User: The target is superoxide dismutase, possibly a single domain of it, and the binder is an antibody Fv.

Target: MKLLCLDIPQPGASLEKYQPHMLDELRHTWQLYKDGIVRDIYFRQDRPGVVIIAECESVEAARQVLGEFPLAKAGLIGWDVIPLGAFHWEALFAPGNA

Starting Fv: VH: EVQLVQSGAEVKKPGSSVKVSCKASGGIFILSSFSWVRQAPGQGLEWMGAINALDGTTNYAQKFQGRVTITADESTSTAYMELSSLRSEDTAVYYCARTEYNFRAFDYWGQGTLVTVSS VL: NFMLTQPHSVSESPGKTVTISCTRSSGSITDQFVQWYQQRPGSAPTTVIYENDIRPSGVPDRFSGSIDSSSNSASLTISGLKTEDEADYYCQSYDLDNRVYIFGGGTKLTVL

Co-folded model of the target and the binder:
């Protein structure tokens, strides 16, 4: 299933507290990308943070995998996990509608 | 510790171009964006533009659009700013400054480069 | 682009408290974080506050930042003023729609 995952800064989070973890955060992201769990990742432009499109079996599986991120293990971020469904494009291409 | 070291002072004639370098050390270059900020004598800070070192995306202040070109070279960990069609009002100290990831705070600044434009 | 307006100068005696304002002309001050920089003559700026109210390591706790959404402004407050605080101070934010950084005009702080 596809999931939209948004990092949620926790109380006391700051750039200075993130910095010791950021290289390991990147390495963990790369591993999850190679494993097919992270499908897309983007930096937000409205605030510091990331947007992940993940592929996992369930919301609970996604929360467990995302909880292993170094920033999450350090208590600096949580995750908002939103399950996604396919958009109904097929209605545009049904016979008589195309 | 991150350091930004800029090229030395320059004296230029009106109508010429200047290219200032900013060598970064102590960080991960492609995780940074580099801005150029100038300060004319006795004046405030004026943001000119920035480059994202990862994908080469640039943004320029409208005032400098068409005259400024900002580039980055990952192999040398160096950002560059080139300002063309120089005028006497371009006399200023030019700073490079860094943001990391998608943060909007300039956490490290170069020492500044004085560019003097005189006939 | 929006503008950030600061007073041109402020002065106060040692040991007192000064507040420097930074008013946003359009859109909300809360749309993007505000940073504050200190610049001494002949030196590059240094960060004294980032993300509205966070002090970098090494900045004294007498420096504080705040946001007032009702006046659409940010403020830098320096308590227990010292002569070494005499400098120029700039606020900075980001214009997301135009993807540019915006500096305030700067405030010269004099400690008498």
């Amino acid at each position: 299933m596809k999931l939209l995952c948004l990092d949620i800064p926790q109380p006391g989070a700051s750039l200075e507290k993130y910095q010791p973890h950021m290289l390991d955060e990147l390495r963990h992201t790369w591993q999850l990308y190679k494993d097919g769990i992270v499908r897309d990742i983007y930096f937000r432009q409205d605030r510091p943070g990331v947007v992940i499109i993940a592929e996992c079996e369930s919301v609970e599986a996604a929360r467990q995998v995302l909880g292993e991120f170094p920033l999450a293990k350090a208590g600096l971020i949580g995750w908002d996990v939103i399950p996604l469904g396919a958009f109904h494009w097929e209605a545009l291409f049904a016979p008589g509608n195309a | 510790e991150v350091q930004l070291v800029q090229s030395g002072a320059e004296v230029k004639k009106p109508g010429s171009s200047v290219k200032v370098s900013c060598k970064a050390s102590g960080g991960i270059f492609i995780l940074s964006s580099f801005s150029w900020v100038r300060q004319a004598p006795g004046q405030g800070l004026e943001w000119m533009g920035a480059i994202n070192a990862l994908d080469g995306t640039t943004n320029y202040a409208q005032k400098f659009q068409g005259r400024v070109t900002i580039t980055a070279d990952e192999s040398t960990s160096t950002a560059y700013m080139e300002l063309s069609s120089l005028r006497s009002e371009d006399t200023a100290v030019y700073y490079c400054a860094r943001t990391e990831y998608n943060f909007r705070a300039f956490d490290y600044w170069g020492q500044g480069t004085l560019v003097t434009v005189s006939s | 682009n929006f503008m950030l307006t600061q007073p041109h100068s402020v002065s106060e005696s040692p040991g007192k408290t000064v507040t420097i304002s930074c008013t946003r002309s359009s859109g909300s001050i809360t749309d993007q974080f505000v940073q504050w920089y200190q610049q001494r003559p002949g030196s590059a700026p240094t960060t004294v506050i980032y993300e509205n109210d966070i002090r970098p390591s090494g900045v004294p706790d007498r420096f504080s930042g705040s946001i007032d959404s009702s006046s659409n402004s940010a403020s830098l407050t320096i308590s227990g003023l010292k002569t070494e605080d005499e400098a120029d101070y700039y606020c900075q934010s980001y214009d997301l729609d135009n993807r540019v950084y915006i500096f305030g005009g700067g405030t010269k702080l004099t400690v008498l």

Where is the site?

Model: It spans a mostly helical stretch of the target, Ser14 to Leu26, plus strand residue Phe43 and the loop from Arg44 to Gly49. All structures and outcomes here are computed, so experiments could show something different. Binder residues carry HC or LC for heavy or light chain, and unlabelled residues are the target's. Numbering is sequential along each chain.

User: What does HC p.Arg104Phe + LC p.Leu96Ile do?

Model: HC Arg104 in CDR-H3 hydrogen-bonds to the side chain and backbone of Gln45, while LC Leu96 in CDR-L3 rests against Gln45 and Asp46. Predicted affinity decreases sharply, and no reliable pose emerges. Phenylalanine cannot make arginine's hydrogen bonds, a plausible cause, though either substitution could be responsible.

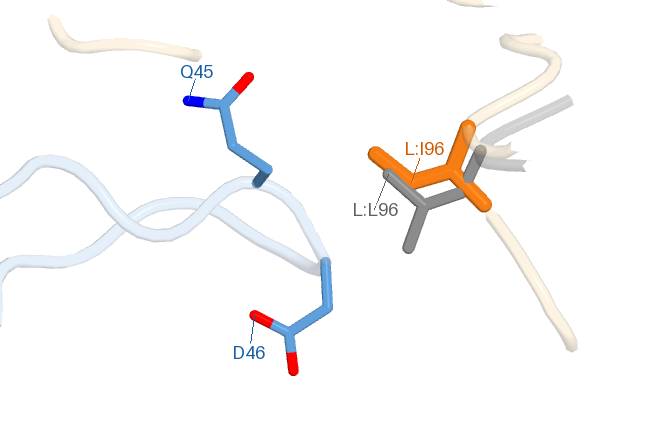
LC p.Leu96Ile beside Gln45 and Asp46, with the old side chain gray, the new one orange and target residues blue. Dashes in these pictures mark polar contacts in a single prediction; the description keeps to bonds found in a majority of the models.

User: And HC p.Arg98Tyr + HC p.Glu100Ser?

Model: In CDR-H3, HC Arg98 grazes Gln19 and HC Glu100 hydrogen-bonds to it. The modelled interface deteriorates severely. The Fv's placement becomes uncertain, leaving no contacts to explain why.

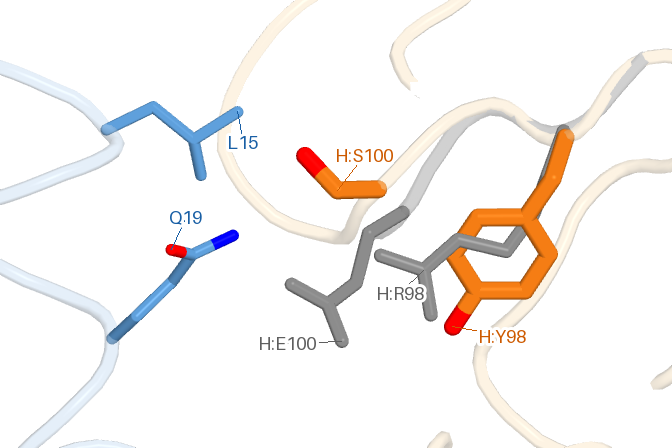
HC p.Arg98Tyr + HC p.Glu100Ser overlaid on the incumbent's pose, near Leu15 and Gln19.

User: What about HC p.Asn102Asp + LC p.Pro56Tyr?

Model: HC Asn102 lies against Phe43 and Pro48 and hydrogen-bonds to the backbone of Arg44, Arg47 and Gly49. LC Pro56 in CDR-L2 skims Glu16. Predicted affinity decreases greatly, with no dependable pose. Aspartate lacks asparagine's side-chain hydrogen-bond donor, which the target loop may need, although losing the proline could also matter.

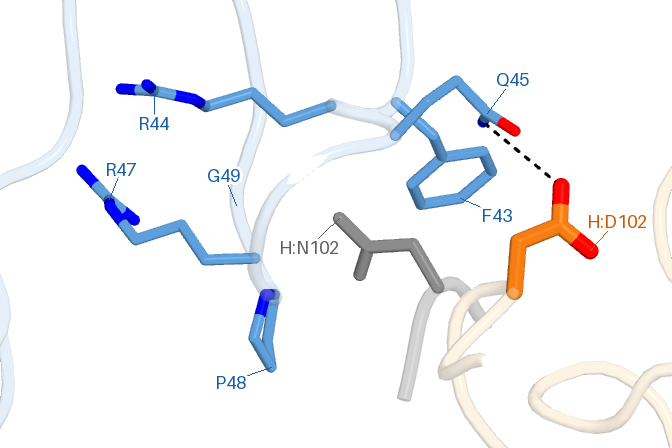
HC p.Asn102Asp with Phe43 and the Arg44 to Gly49 loop.

User: How does HC p.Ala105Val fare?

Model: HC Ala105 in CDR-H3 has no consistent target contact. The modelled interface improves, making this design the incumbent. Valine just reaches Leu15, so its extra nonpolar bulk may fill a small gap.

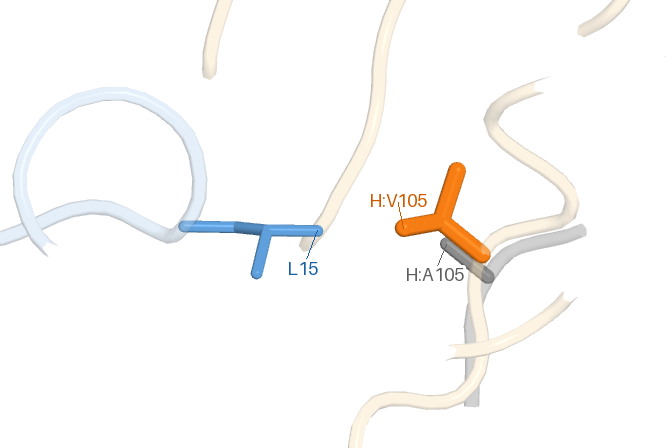
HC p.Ala105Val beside Leu15.

User: What happens with LC p.Gln32Met?

Model: LC Gln32 in CDR-L1 hydrogen-bonds to the Asp46 backbone. There is a large decrease in predicted affinity. No trustworthy pose remains, so it is unclear whether the missing bond or something particular to methionine is responsible.

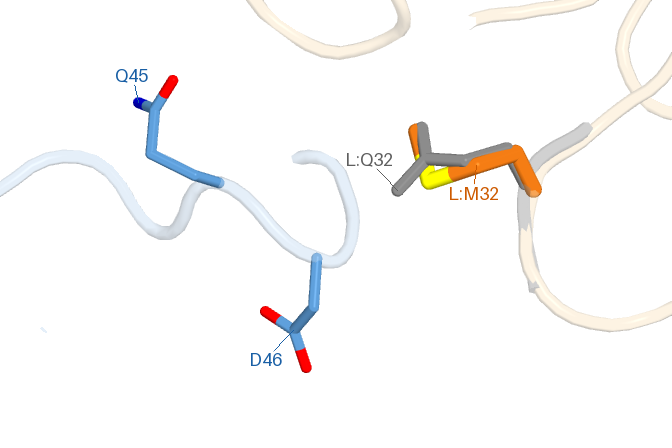
LC p.Gln32Met overlaid on the incumbent's pose, near Gln45 and Asp46.

User: And HC p.Ile28Val + LC p.Tyr50Leu?

Model: HC Ile28 in CDR-H1 contacts Leu23, and framework residue LC Tyr50 covers Leu15. The modelled interface deteriorates. Valine still meets Leu23, but the new leucine loses steady contact with Leu15. That seems the likelier cost, even though HC Asp107 now meets Leu15 and LC Ser57 bonds to Glu16.

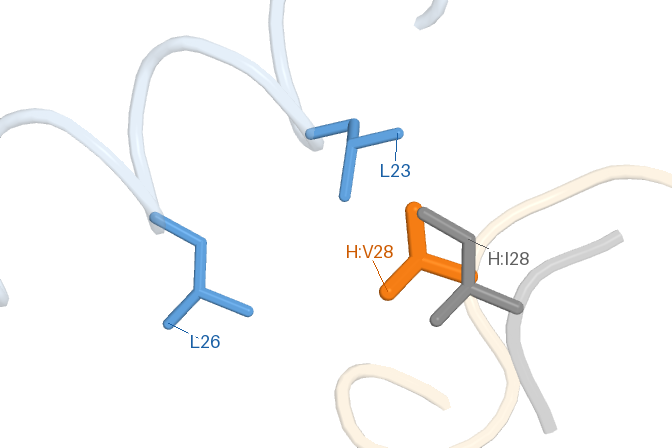
HC p.Ile28Val beside Leu23 and Leu26.

User: What about HC p.Leu31Arg?

Model: HC Leu31 in CDR-H1 sits against Leu26. Predicted affinity decreases steeply. Arginine only brushes Leu23 and Leu26, and its charge probably suits this greasy helix face poorly.

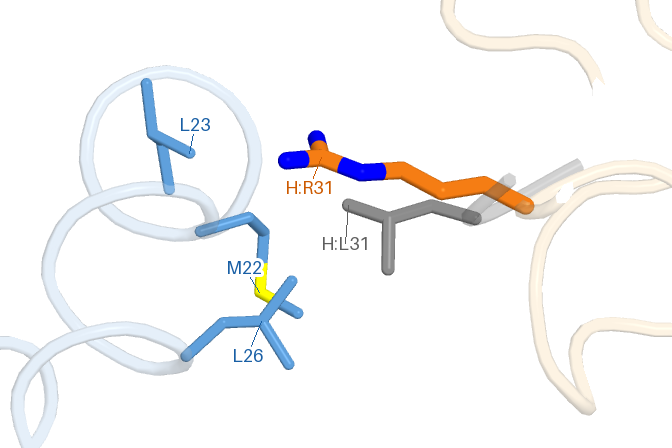
HC p.Leu31Arg with Met22, Leu23 and Leu26.

User: What does LC p.Gln32His + LC p.Phe33Tyr do?

Model: LC Gln32 bonds to the Asp46 backbone, and neighbouring LC Phe33 leans on Pro48. Predicted affinity is essentially unchanged, so the incumbent stays. Histidine lightly touches Asp46 and tyrosine Pro48, suggesting that this edge tolerates looser contact.

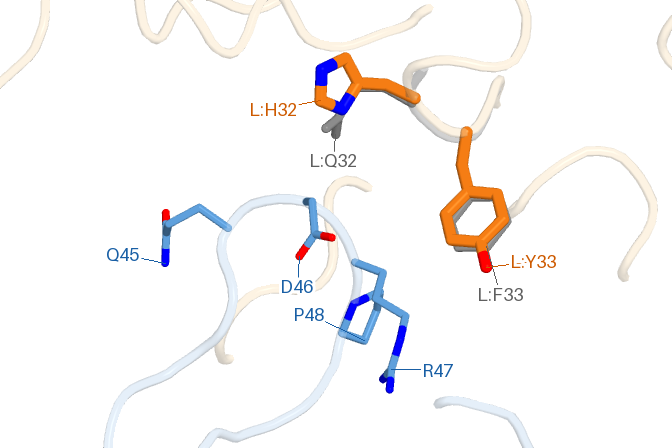
LC p.Gln32His + LC p.Phe33Tyr beside Gln45 to Pro48.

User: And HC p.Leu54Met + HC p.Glu100Ala?

Model: HC Leu54 in CDR-H2 makes no lasting contact, while HC Glu100 bonds to Gln19 and lies against Met22. The modelled interface improves, and both substitutions join the incumbent. Methionine grazes Phe43 and alanine Leu15. HC Asp107 gains contact with Leu15, while LC Tyr50 and LC Gln32 bond to the Leu15 and Gln45 backbones, respectively. Removing a charge beside nonpolar residues may let the Fv settle better, but neither substitution is tested alone.

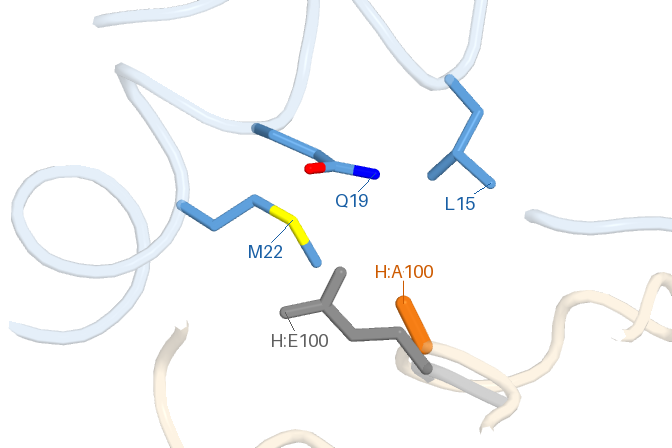
HC p.Glu100Ala with Leu15, Gln19 and Met22.

User: How about LC p.Gln32Thr?

Model: LC Gln32 now bonds to the Gln45 backbone. Predicted affinity holds about level, and the incumbent is retained. Threonine makes no regular contact, and some CDR-H3 contacts with Phe43 and Arg47 lapse. The glutamine's bond thus looks dispensable, leaving the methionine result unexplained.

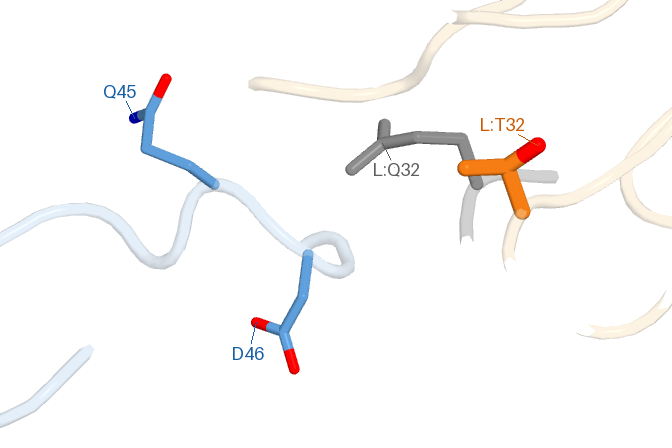
LC p.Gln32Thr near Gln45 and Asp46.

User: What comes of HC p.Phe103Ile + LC p.Phe33Asp?

Model: HC Phe103 nestles among Leu15, Tyr18 and Pro48, and LC Phe33 contacts Arg47 and Pro48. Predicted affinity decreases. Isoleucine keeps the same partners, but aspartate scarcely reaches Pro48, and HC Asn102 trades its Arg47 and Pro48 contacts for a bond to Gln45. Losing either ring could loosen the packing around Pro48.

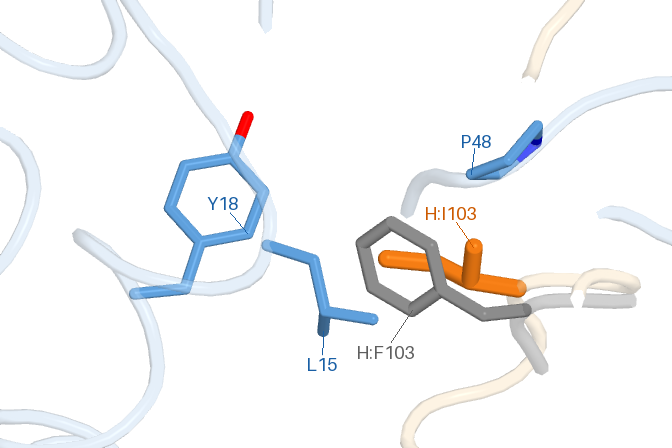
HC p.Phe103Ile among Leu15, Tyr18 and Pro48.

User: And HC p.Val105Ala?

Model: HC Val105 touches Leu15 lightly. With alanine back, the modelled interface deteriorates. That contact disappears, supporting the idea that modest bulk helps here.

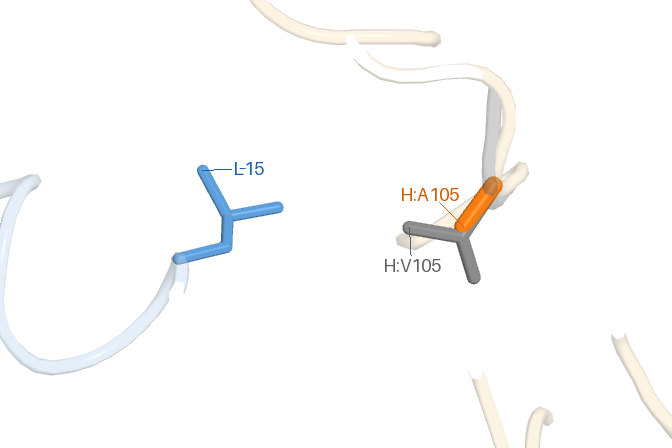
HC p.Val105Ala beside Leu15.

User: What about HC p.Asn102Thr + HC p.Val105Tyr?

Model: HC Asn102 bonds to the target loop's backbone and contacts Phe43 and Pro48, while HC Val105 skims Leu15. The modelled interface deteriorates badly. Tyrosine presses against Leu15, but threonine retains only Phe43, and HC Asp107 loses Leu15 and Gln19. The missing backbone bonds are a likely cause, possibly alongside crowding by tyrosine.

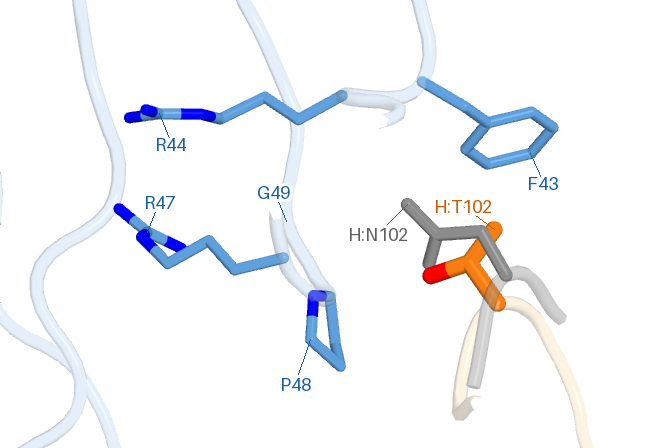
HC p.Asn102Thr with Phe43, Arg44, Arg47, Pro48 and Gly49.

User: How does HC p.Tyr108Ser + LC p.Tyr50Trp fare?

Model: HC Tyr108 in CDR-H3 brushes Gln19, and LC Tyr50 both covers Leu15 and bonds to its backbone. Predicted affinity decreases. Serine has no stable contact, while tryptophan meets Leu15 and Glu16 without that bond. The light-chain tyrosine's hydroxyl may matter, though the heavy-chain substitution could contribute.

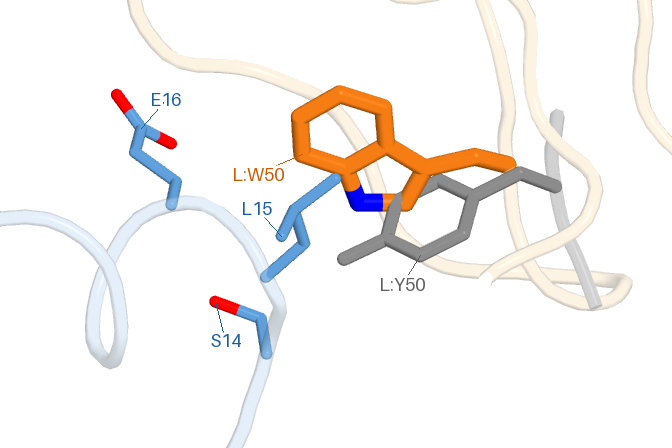
LC p.Tyr50Trp beside Ser14, Leu15 and Glu16.

User: What does HC p.Phe103Met do?

Model: The HC Phe103 ring bridges Leu15, Tyr18 and Pro48. The modelled interface deteriorates. Methionine misses Tyr18, and the bonds from HC Asn102 to Gly49 and HC Asp107 to Gln19 vanish. A flexible chain probably fills this space less well than a flat ring.

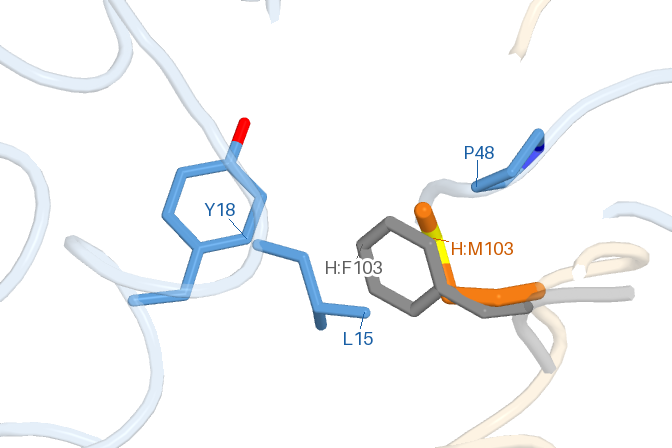
HC p.Phe103Met with Leu15, Tyr18 and Pro48.

User: And HC p.Phe103Val?

Model: This replaces the same ring between Leu15, Tyr18 and Pro48. The decrease in predicted affinity is large. Valine loses Tyr18, while LC Tyr50 stops packing against Leu15 and LC Leu96 against Gln45. It is probably too short to span the pocket.

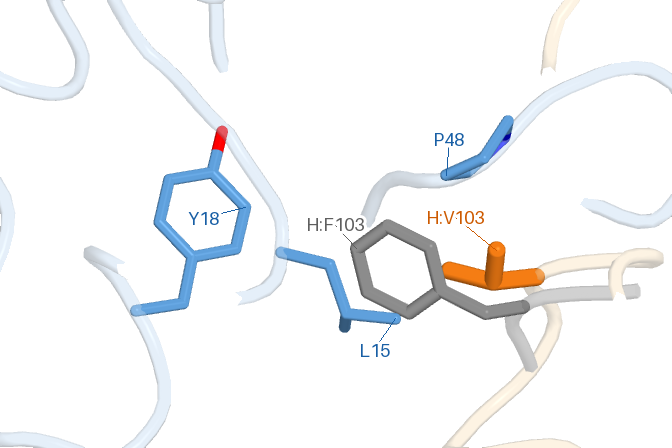
HC p.Phe103Val with Leu15, Tyr18 and Pro48.

User: What about HC p.Tyr101Val + LC p.Asp31Thr?

Model: HC Tyr101 contacts Met22 and Phe43 and bonds to the Met22 backbone. LC Asp31 in CDR-L1 grazes Asp46. Predicted affinity increases, and this design becomes the incumbent. Valine keeps only Phe43, threonine still grazes Asp46, and HC Asn102 loses its Arg47 bond, so the contacts do not explain the gain. Reduced charge repulsion near Asp46 is one possibility, but the substitutions' effects cannot be separated.

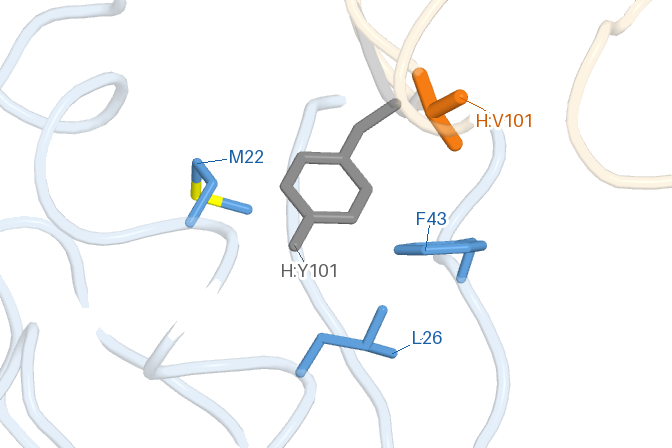
HC p.Tyr101Val with Met22, Leu26 and Phe43.

User: Which design is best overall?

Model: The incumbent, carrying HC p.Leu54Met + HC p.Glu100Ala + HC p.Tyr101Val + HC p.Ala105Val + LC p.Asp31Thr. Its interface is confidently modelled, and its predicted affinity is far above the starting design's.

Its sequence: VH: EVQLVQSGAEVKKPGSSVKVSCKASGGIFILSSFSWVRQAPGQGLEWMGAINAMDGTTNYAQKFQGRVTITADESTSTAYMELSSLRSEDTAVYYCARTAVNFRVFDYWGQGTLVTVSS VL: NFMLTQPHSVSESPGKTVTISCTRSSGSITTQFVQWYQQRPGSAPTTVIYENDIRPSGVPDRFSGSIDSSSNSASLTISGLKTEDEADYYCQSYDLDNRVYIFGGGTKLTVL

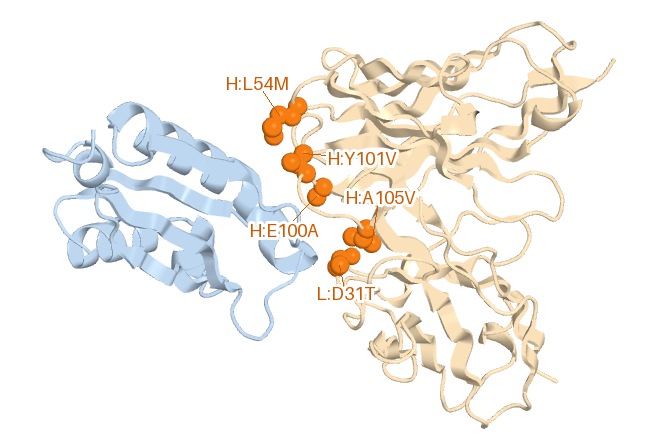
The whole complex, with the target pale blue, the binder pale orange and side chains that differ from the start as orange spheres.

User: What does this target want from a binder?

Model: The predictions favor a CDR-H3 that joins the target's helix to its loop. That means an amide at HC Asn102 for backbone hydrogen bonds, an aromatic ring at HC Phe103 among Leu15, Tyr18 and Pro48, and hydrogen-bond donors at HC Arg104 for Gln45. Of these, only the ring is tested by single substitutions.

Around that core, they favor nonpolar HC Ile28 and HC Leu31 against the helix, compact HC Val101 by Phe43 and HC Val105 by Leu15, and HC Asp107 bonding to Gln19. LC Tyr50 offers Leu15 a ring and a hydroxyl, while LC Phe33 and LC Leu96 cover the loop.

They argue against arginine at HC 31, methionine at LC 32, alanine at HC 105 and non-aromatic replacements for HC Phe103. More tentatively, they disfavor giving up the hydrogen-bonding side chains of HC Asn102, HC Arg104 or LC Tyr50.